SigW is a bacterial RNA polymerase sigma factor of the extracytoplasmic function (ECF) family. The site addressed here was largely helical, with a hydrophobic patch bordered by acidic and polar side chains.

Target sequence: MKVSEVSDLVNVHGKNIYNFCRQLTKNKEDADELYQDTFLKAIELCHRIDKGNNPKSYLLSIAVKLWKNRKRKYAWRERIVAMESYQDEIDYDQNQCVNVQTPEDELLEKEWQGIVAKTVGDLKEEYRIPMYLYYTAELSLKEISRILFLPEGTVKSRLYKARNEVKKYLEVKGYGR

Starting minibinder, 78 residues: MVKILVKFLLHPEKATKEEKKEIKKFLKKNYKKHGVHNPSAFFKAIEEIIEENKEEVTEEEYRKAMEIIEEHFKRAKQ

Co-folded model of the target and the binder:
């Protein structure tokens, strides 16, 4: 694809990709940087993007790869930095995965969606990422399979287990009725 | 900087590690000013730098880079 065509893909899919970045990184500053890096990388790789072969999923594969690389570096960095700086990140981490202000009659549903989003955010990565790719990024099982290098059956099983974990958590909290 | 940005627009696959680092710094500075979600802010900032430093690029490089930038804004108006 040409550079201008890639930028158009980012315009069209940008909200979904950004929301995915927010859910992965769990704070605005890291999400902004991940989204920016995804855009730059997509331009760098524009000649590899096939318009006819699901370019949205290719953009999300870039975001996932970049996030995994950053998380590995961040984990190494946290072992060192944990002795130095402890208190700066507390305010961002807890509750701000998905939060949309909408009409009043949807408010209870949005509060419920926020609780589900936080519960998904607490899942292990092998469950959390497929949930985001499926529900936030709106990808098919086949597309998620390609991004994660997993059989479709494994993706389906992980989604099923992830939904059951969320349901179980919500039932303990009294929301599952 | 203008040569790096023009090269990136015309030949993004040929950007070196060092050049990509500079582009990322440019983007980070620009996003503070114009917002992170907006590819148009990126192209607008590049357009401004090219116009301020026209003498550092060839006429053909200028024309091709501006064609890409204009095509982006044309698509963004859809």
């Amino acid at each position: 694809m040409k550079v201008s065509e890639v930028s158009d893909l980012v315009n069209v899919h940008g909200k979904n990709i950004y929301n995915f970045c927010r859910q992965l990184t769990k704070n605005k500053e890291d999400a902004d940087e991940l989204y920016q890096d995804t855009f730059l990388k997509a331009i760098e790789l524009c000649h590899r993007i096939d318009k006819g072969n699901n370019p949205k999923s290719y953009l999300l594969s870039i975001a996932v790869k970049l996030w995994k690389n950053r998380k590995r570096k961040y984990a190494w960095r946290e072992r060192i930095v944990a002795m130095e700086s402890y208190q700066d990140e507390i305010d961002y981490d807890q509750n701000q995965c998905v939060n949309v202000q909408t009409p009043e009659d949807e408010l209870l549903e949005k509060e419920w969606q926020g609780i589900v989003a936080k519960t998904v955010g607490d899942l292990k990565e092998e469950y959390r990422i497929p949930m985001y790719l499926y529900y936030t990024a709106e990808l098919s099982l086949k597309e998620i399979s390609r991004i994660l290098f997993l059989p479709e059956g494994t993706v389906k099983s992980r989604l099923y287990k992830a939904r059951n974990e969320v349901k179980k958590y919500l039932e303990v909290k009294g929301y599952g009725r | 900087m203008v040569k790096i940005l023009v090269k990136f627009l015309l030949h993004p696959e040929k950007a070196t590690k060092e050049e990509k680092k500079e582009i990322k710094k440019f983007l980070k500075k620009n996003y503070k000013k114009h917002g992170v979600h907006n590819p148009s802010a990126f192209f607008k900032a590049i357009e401004e730098i090219i116009e301020e430093n026209k003498e550092e690029v060839t006429e053909e490089e200028y024309r091709k880079a501006m064609e890409i930038i204009e095509e982006h804004f044309k698509r963004a108006k859809q």

Binder residues F8, P12, I23, L27 and F42 initially covered the patch formed by target F39, L40 and I43. Lysines in the binder's second helix paired with target E33, D37 and E44, while its fourth helix lay against the target's N-terminal segment. All structures and effects on binding were computed rather than measured, each outcome reflecting how a structure prediction model judged the interface. Each variant was compared with its parent, the best design at that point.

## Variant 1

With F8→I/P12→M/Y31→K, the complex was predicted to form far less readily. In the parent, F8 and P12 lay against target I43 and E44, F8 also reached target L40, and Y31 met target Q36. The variant could not be placed reliably, so the loss of aromatic packing was only a possible explanation.

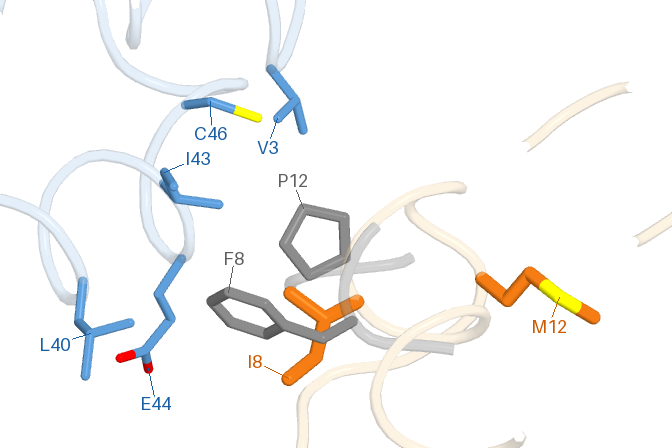
P12→M and F8→I laid onto the parent's pose near target V3, L40, I43 and E44, with old side chains gray, new ones orange and target residues blue. Each close-up shows one of several predicted models, with close polar atoms joined by dashes; the text follows the consensus of the predictions, so the two can differ.

## Variant 2

Following F8→L/E13→K/V36→E, the modelled complex was much less stable. No dependable arrangement emerged. Binder E13 had rested on target H47 and binder V36 on target D32, where a glutamate might have been repelled. The smaller residue at binder position 8 may also have covered the hydrophobic patch less well.

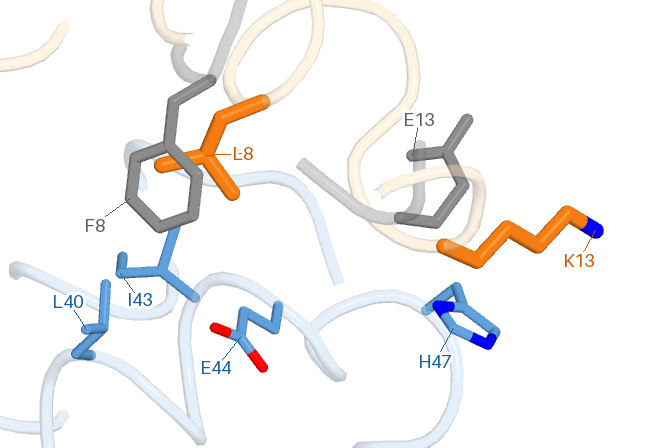
F8→L and E13→K with target L40, I43, E44 and H47.

## Variant 3

The sequence containing K24→D/F42→L/E71→P was predicted to bind far more loosely. Its position on the target was uncertain. The substitutions reversed a charge that had paired with target E33 and D37, shrank a hydrophobic contact, and replaced the partner of target K2 with proline, which tends to disrupt helices. Their effects could not be separated.

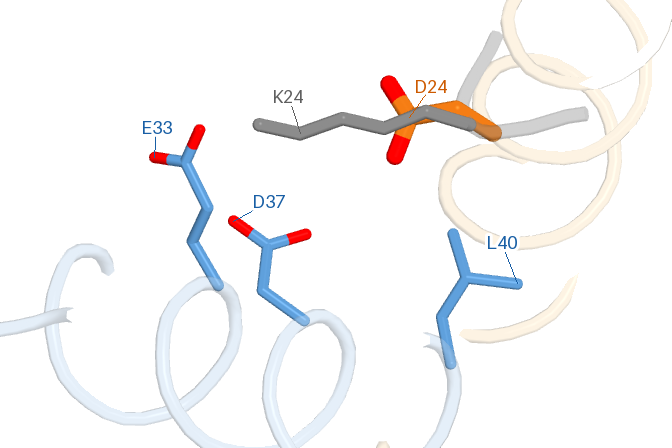
K24→D with target E33, D37 and L40.

## Variant 4

For predicted binding, L9→F/K28→Y/E71→D was detrimental. Binder F9 gained packing against target V3, but Y28 only grazed target E29 and Q36. The shorter D71 kept the hydrogen bond to target S4 while losing the salt bridge to K2, and binder P39 left target F39. A new salt bridge between binder R75 and target D8 apparently did not compensate.

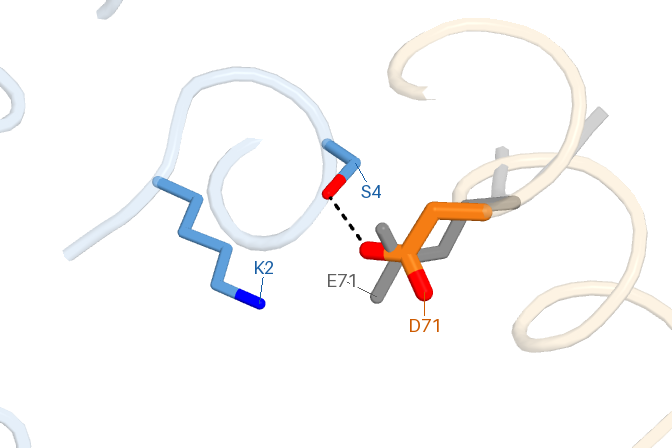
E71→D with target K2 and S4.

## Variant 5

The K28→R/E71→D/H72→F variant was computed to be a better binder than the parent, and it replaced the starting design. Whereas K28 had only brushed target Q36, R28 formed salt bridges with target E33 and D37, a role suited to its broad guanidinium group, although binder K24 lost its own bridge to E33. F72 packed against target S7 without the histidine's hydrogen bond, and binder R75 gained interactions with target E5, D8 and N11. Since E71→D also occurred in variant 4, the different outcome presumably arose from the accompanying substitutions.

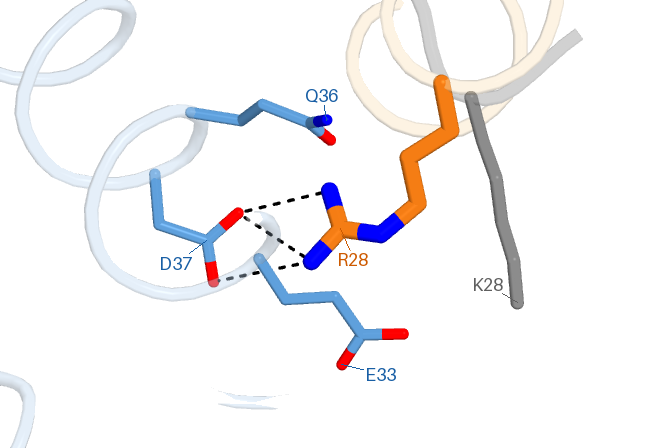
K28→R with target E33, Q36 and D37.

## Variant 6

F43→L/F72→L/R75→N amounted to a large downgrade in predicted binding. The parent's F43 had contacted target V3 and F39, its F72 target S7, and its R75 the carboxylates of target E5 and D8. Removing both rings and the charge plausibly weakened this end of the interface, but there was no trustworthy structure to confirm it.

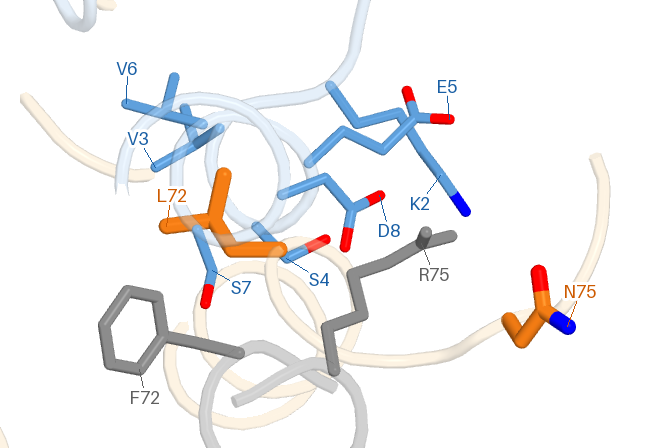
R75→N and F72→L laid onto the parent's pose beside target residues K2 through D8.

## Variant 7

When the binder underwent F8→M/K24→R/R75→V, the complex was expected to form much less readily. The new contacts could not be established. Arginine preserved the positive charge facing target D37, but valine could not reproduce the salt bridges of binder R75, and methionine lacked the ring that had covered target L40 and I43.

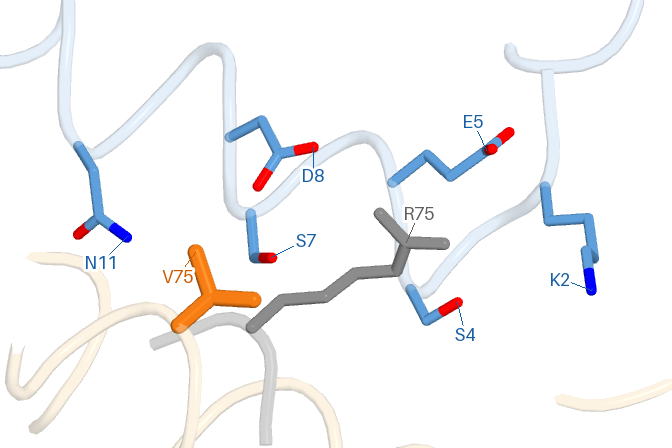
R75→V with target S4, E5, D8 and N11.

## Variant 8

After F8→N/L9→I/R75→M, the complex was predicted to be far less stable. Binder L9 had scarcely reached target V3, so the likelier causes were a polar asparagine facing the hydrophobic patch and an uncharged methionine facing target E5 and D8. The variant had no well-defined binding mode against which to check this.

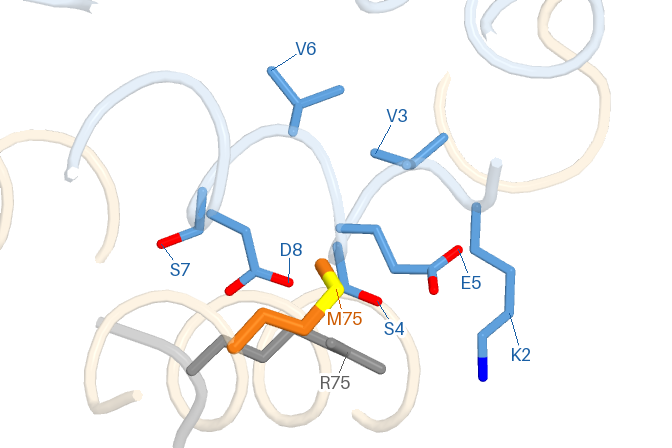
R75→M laid onto the parent's pose beside target residues K2 through D8.

## Variant 9

The sequence containing I4→T/Y31→W/V36→S bound more tightly in the prediction and became the parent. Binder Y31 had packed only against target Q36, whereas the larger indole of W31 extended over target Y35 and F39 as well. S36 made marginal contact with target Y35, and neither residue at binder position 4 engaged the target consistently. Binder R28 exchanged its salt bridge to target E33 for a hydrogen bond to Q36. Broader aromatic packing was a plausible source of the gain, although tryptophan was not tested alone.

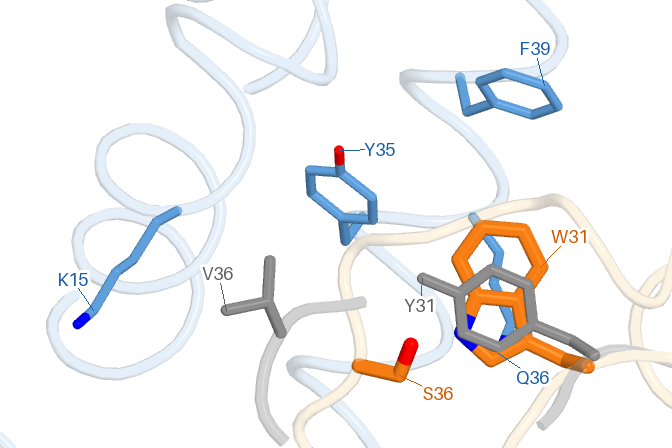
Y31→W and V36→S with target K15, Y35, Q36 and F39.

## Variant 10

F43→L/D71→E/F72→D was strongly detrimental to modelled binding. Binder E71 recovered the salt bridge to target K2, and D72 formed a hydrogen bond to target S7. However, D72 also brought negative charge close to target D8, and L43 lost the phenylalanine's contact with target F39. Repulsion and poorer packing may have outweighed the polar gains.

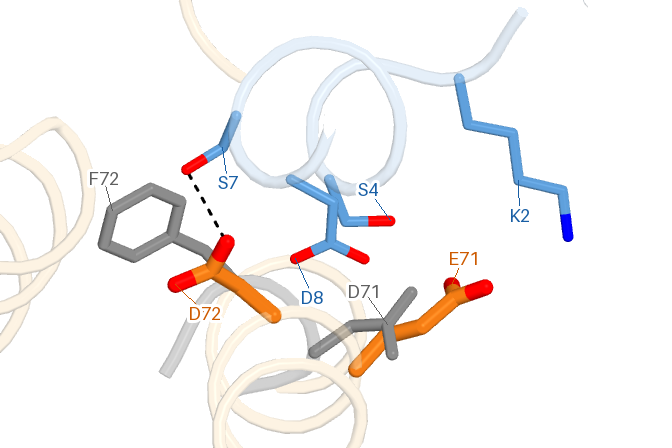
F72→D and D71→E with target K2, S4, S7 and D8.

## Variant 11

The P12→K/F43→Y/R75→K variant was predicted to be a much worse binder than the parent. Y43 added a hydrogen bond to target S7, but K12 gave up the proline's packing against target V3, I43 and E44. K75 still touched target D8, yet made neither the arginine's salt bridges nor its backbone hydrogen bond with target N11, suggesting that positive charge alone did not sustain these interactions.

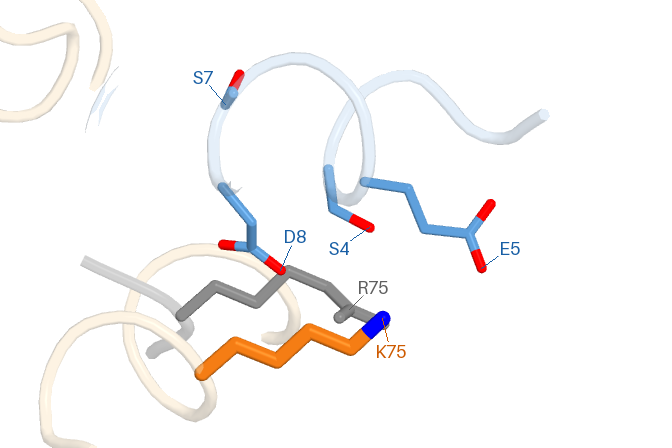
R75→K with target S4, E5, S7 and D8.

## Variant 12

K20→Q/F42→R/R75→N represented a severe downgrade in computed binding. It removed the charges that had paired with target E44, E5 and D8, and put a charged group where binder F42 had met target F39. Any of these could have been costly, and the model did not settle on a reliable complex.

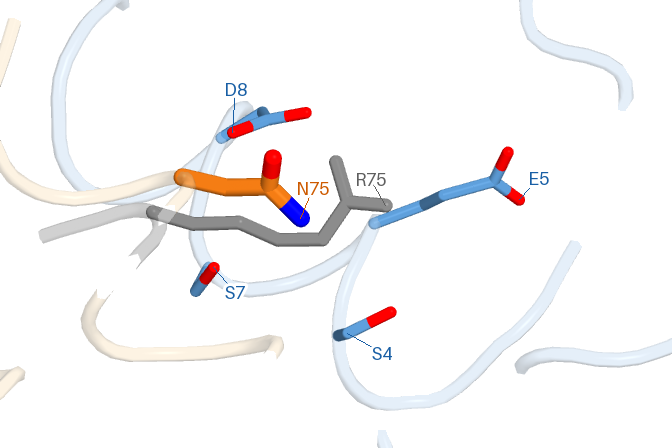
R75→N with target S4, E5, S7 and D8.

## Variant 13

With K24→E/H37→F/F43→L, the complex was predicted to form far less readily. Charge reversal at binder position 24 abolished the salt bridge to target D37. Binder F37 lay against target Y35 and F39, but lacked the histidine's contacts with target G14 and K15 and its backbone hydrogen bond with Y35. Binder L43 had no stable contact and W31 lost its aromatic partners, so the damage appeared widely distributed.

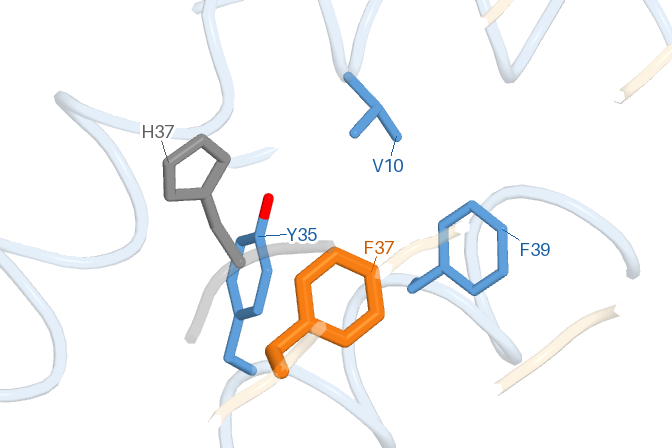
H37→F, with the parent laid onto the variant's pose, near target V10, Y35 and F39.

## Variant 14

Following E13→I/K20→N/L27→H, the computed complex was much less stable. Binder I13 still met target H47, but N20 lost the salt bridge to target E44. H27 retained the leucine's neighbours, target Q36, F39 and L40, while binder W31 shifted away from target F39 and gained contacts with Y18 and D32. The missing ion pair and a polar ring in mostly nonpolar surroundings were both plausible causes.

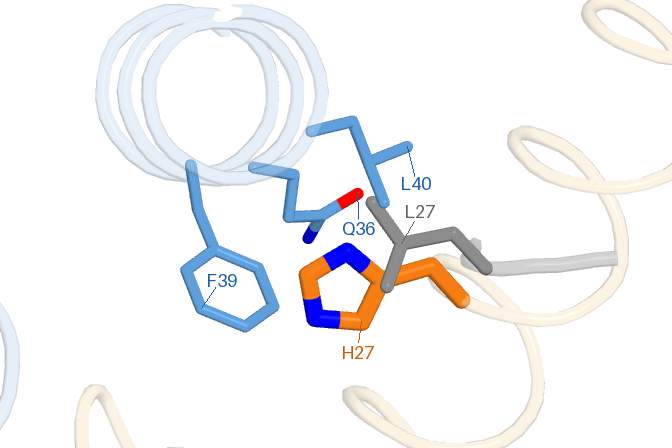
L27→H with target Q36, F39 and L40.

## Variant 15

The sequence containing L27→F/F72→Y/R75→A was expected to bind far more loosely. Y72 gained a hydrogen bond to target N11, but A75 kept only packing against target D8, and binder D71 lost its hydrogen bond to target S4. F27 contacted the same residues as leucine, yet binder W31 again left target F39, perhaps because a ring at position 27 crowded it.

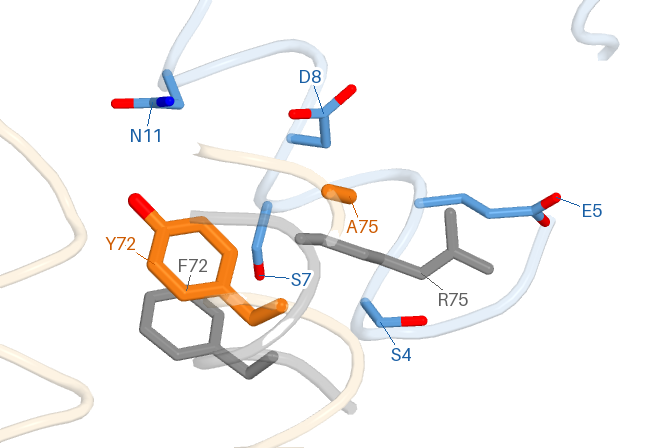
R75→A and F72→Y with target S4, E5, S7, D8 and N11.

## Variant 16

For predicted binding, L27→A/F42→L/A45→K was beneficial, and all three substitutions were carried forward. Binder A27 retained contact only with target L40, L42 merely skimmed target F39, and K45, like the alanine before it, had no consistent target partner. These diminished contacts did not explain the improvement.

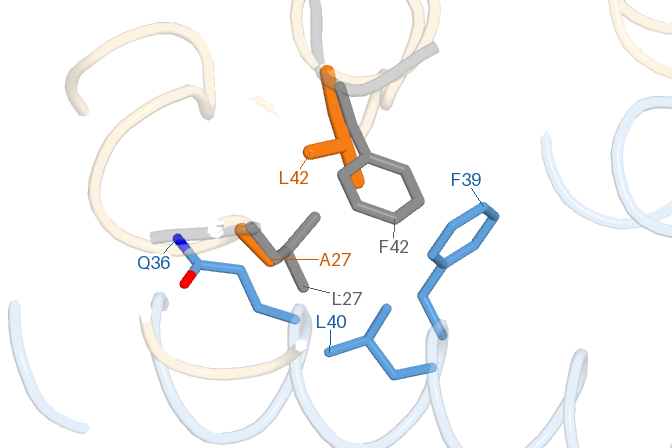
L27→A and F42→L with target Q36, F39 and L40.

## Variant 17

The K20→N/R75→L/A76→Q variant was modelled as a worse binder than the parent. L75 preserved packing against target S4, E5 and D8, but not the salt bridge to D8 or the backbone hydrogen bond with N11. N20 lost the ion pair with target E44, Q76 lost the alanine's backbone hydrogen bond with target S7, and binder D71 disengaged from target S4. Packing alone apparently could not replace this polar network.

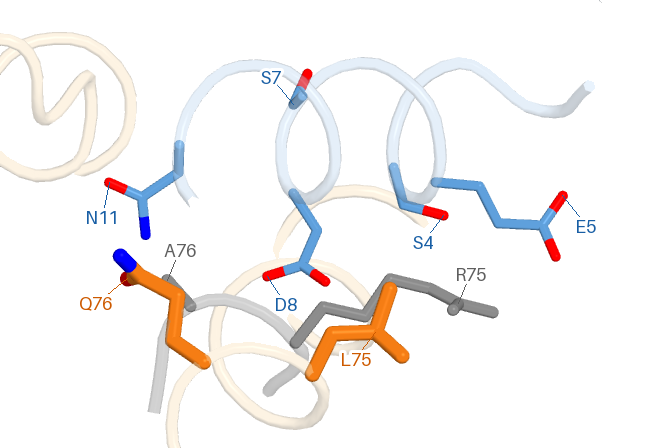
R75→L and A76→Q with target S4, E5, S7, D8 and N11.

## The resulting design

Variant 16 was the best design overall, with a confidently modelled interface and far better predicted binding than the starting sequence. It carried I4→T/L27→A/K28→R/Y31→W/V36→S/F42→L/A45→K/E71→D/H72→F.

Final sequence: MVKTLVKFLLHPEKATKEEKKEIKKFARKNWKKHGSHNPSALFKKIEEIIEENKEEVTEEEYRKAMEIIEDFFKRAKQ

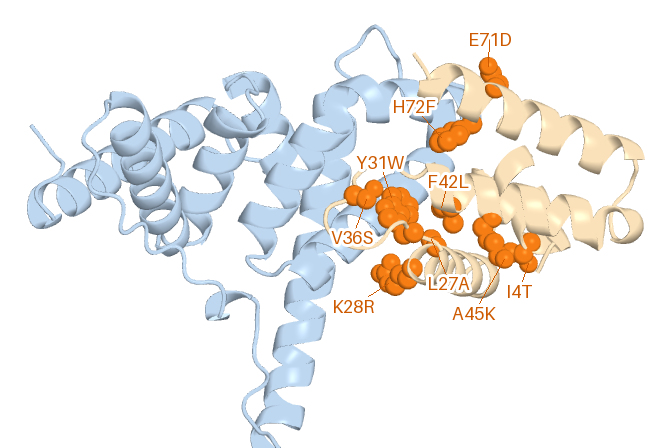
The final complex, with the target pale blue, the binder pale orange and side chains that differ from the start shown as orange spheres.

Because substitutions were always made in groups, individual preferences remained inferences. The predictions favored nonpolar coverage of target F39, L40 and I43 by binder F8, P12, I23, P39 and F43, with W31 and H37 against target Y35. More bulk was not always preferred: the best design had alanine at binder position 27 and leucine at 42.

Around this patch, the predictions favored basic binder residues facing the target's carboxylates, with K20 at E44, K24 near D37, R28 at E33 and D37, and R75 at D8. Every variant that replaced R75, even with lysine, fared worse. Beside it, binder D71 supplied a hydrogen bond to target S4, while F72 and A76 engaged target S7 through backbone hydrogen bonds. The predictions disfavored variants with acidic residues at binder positions 24 or 72, rings at 27, arginine at 42 or proline at 71, and those that gave up F8, P12, K20 or F43.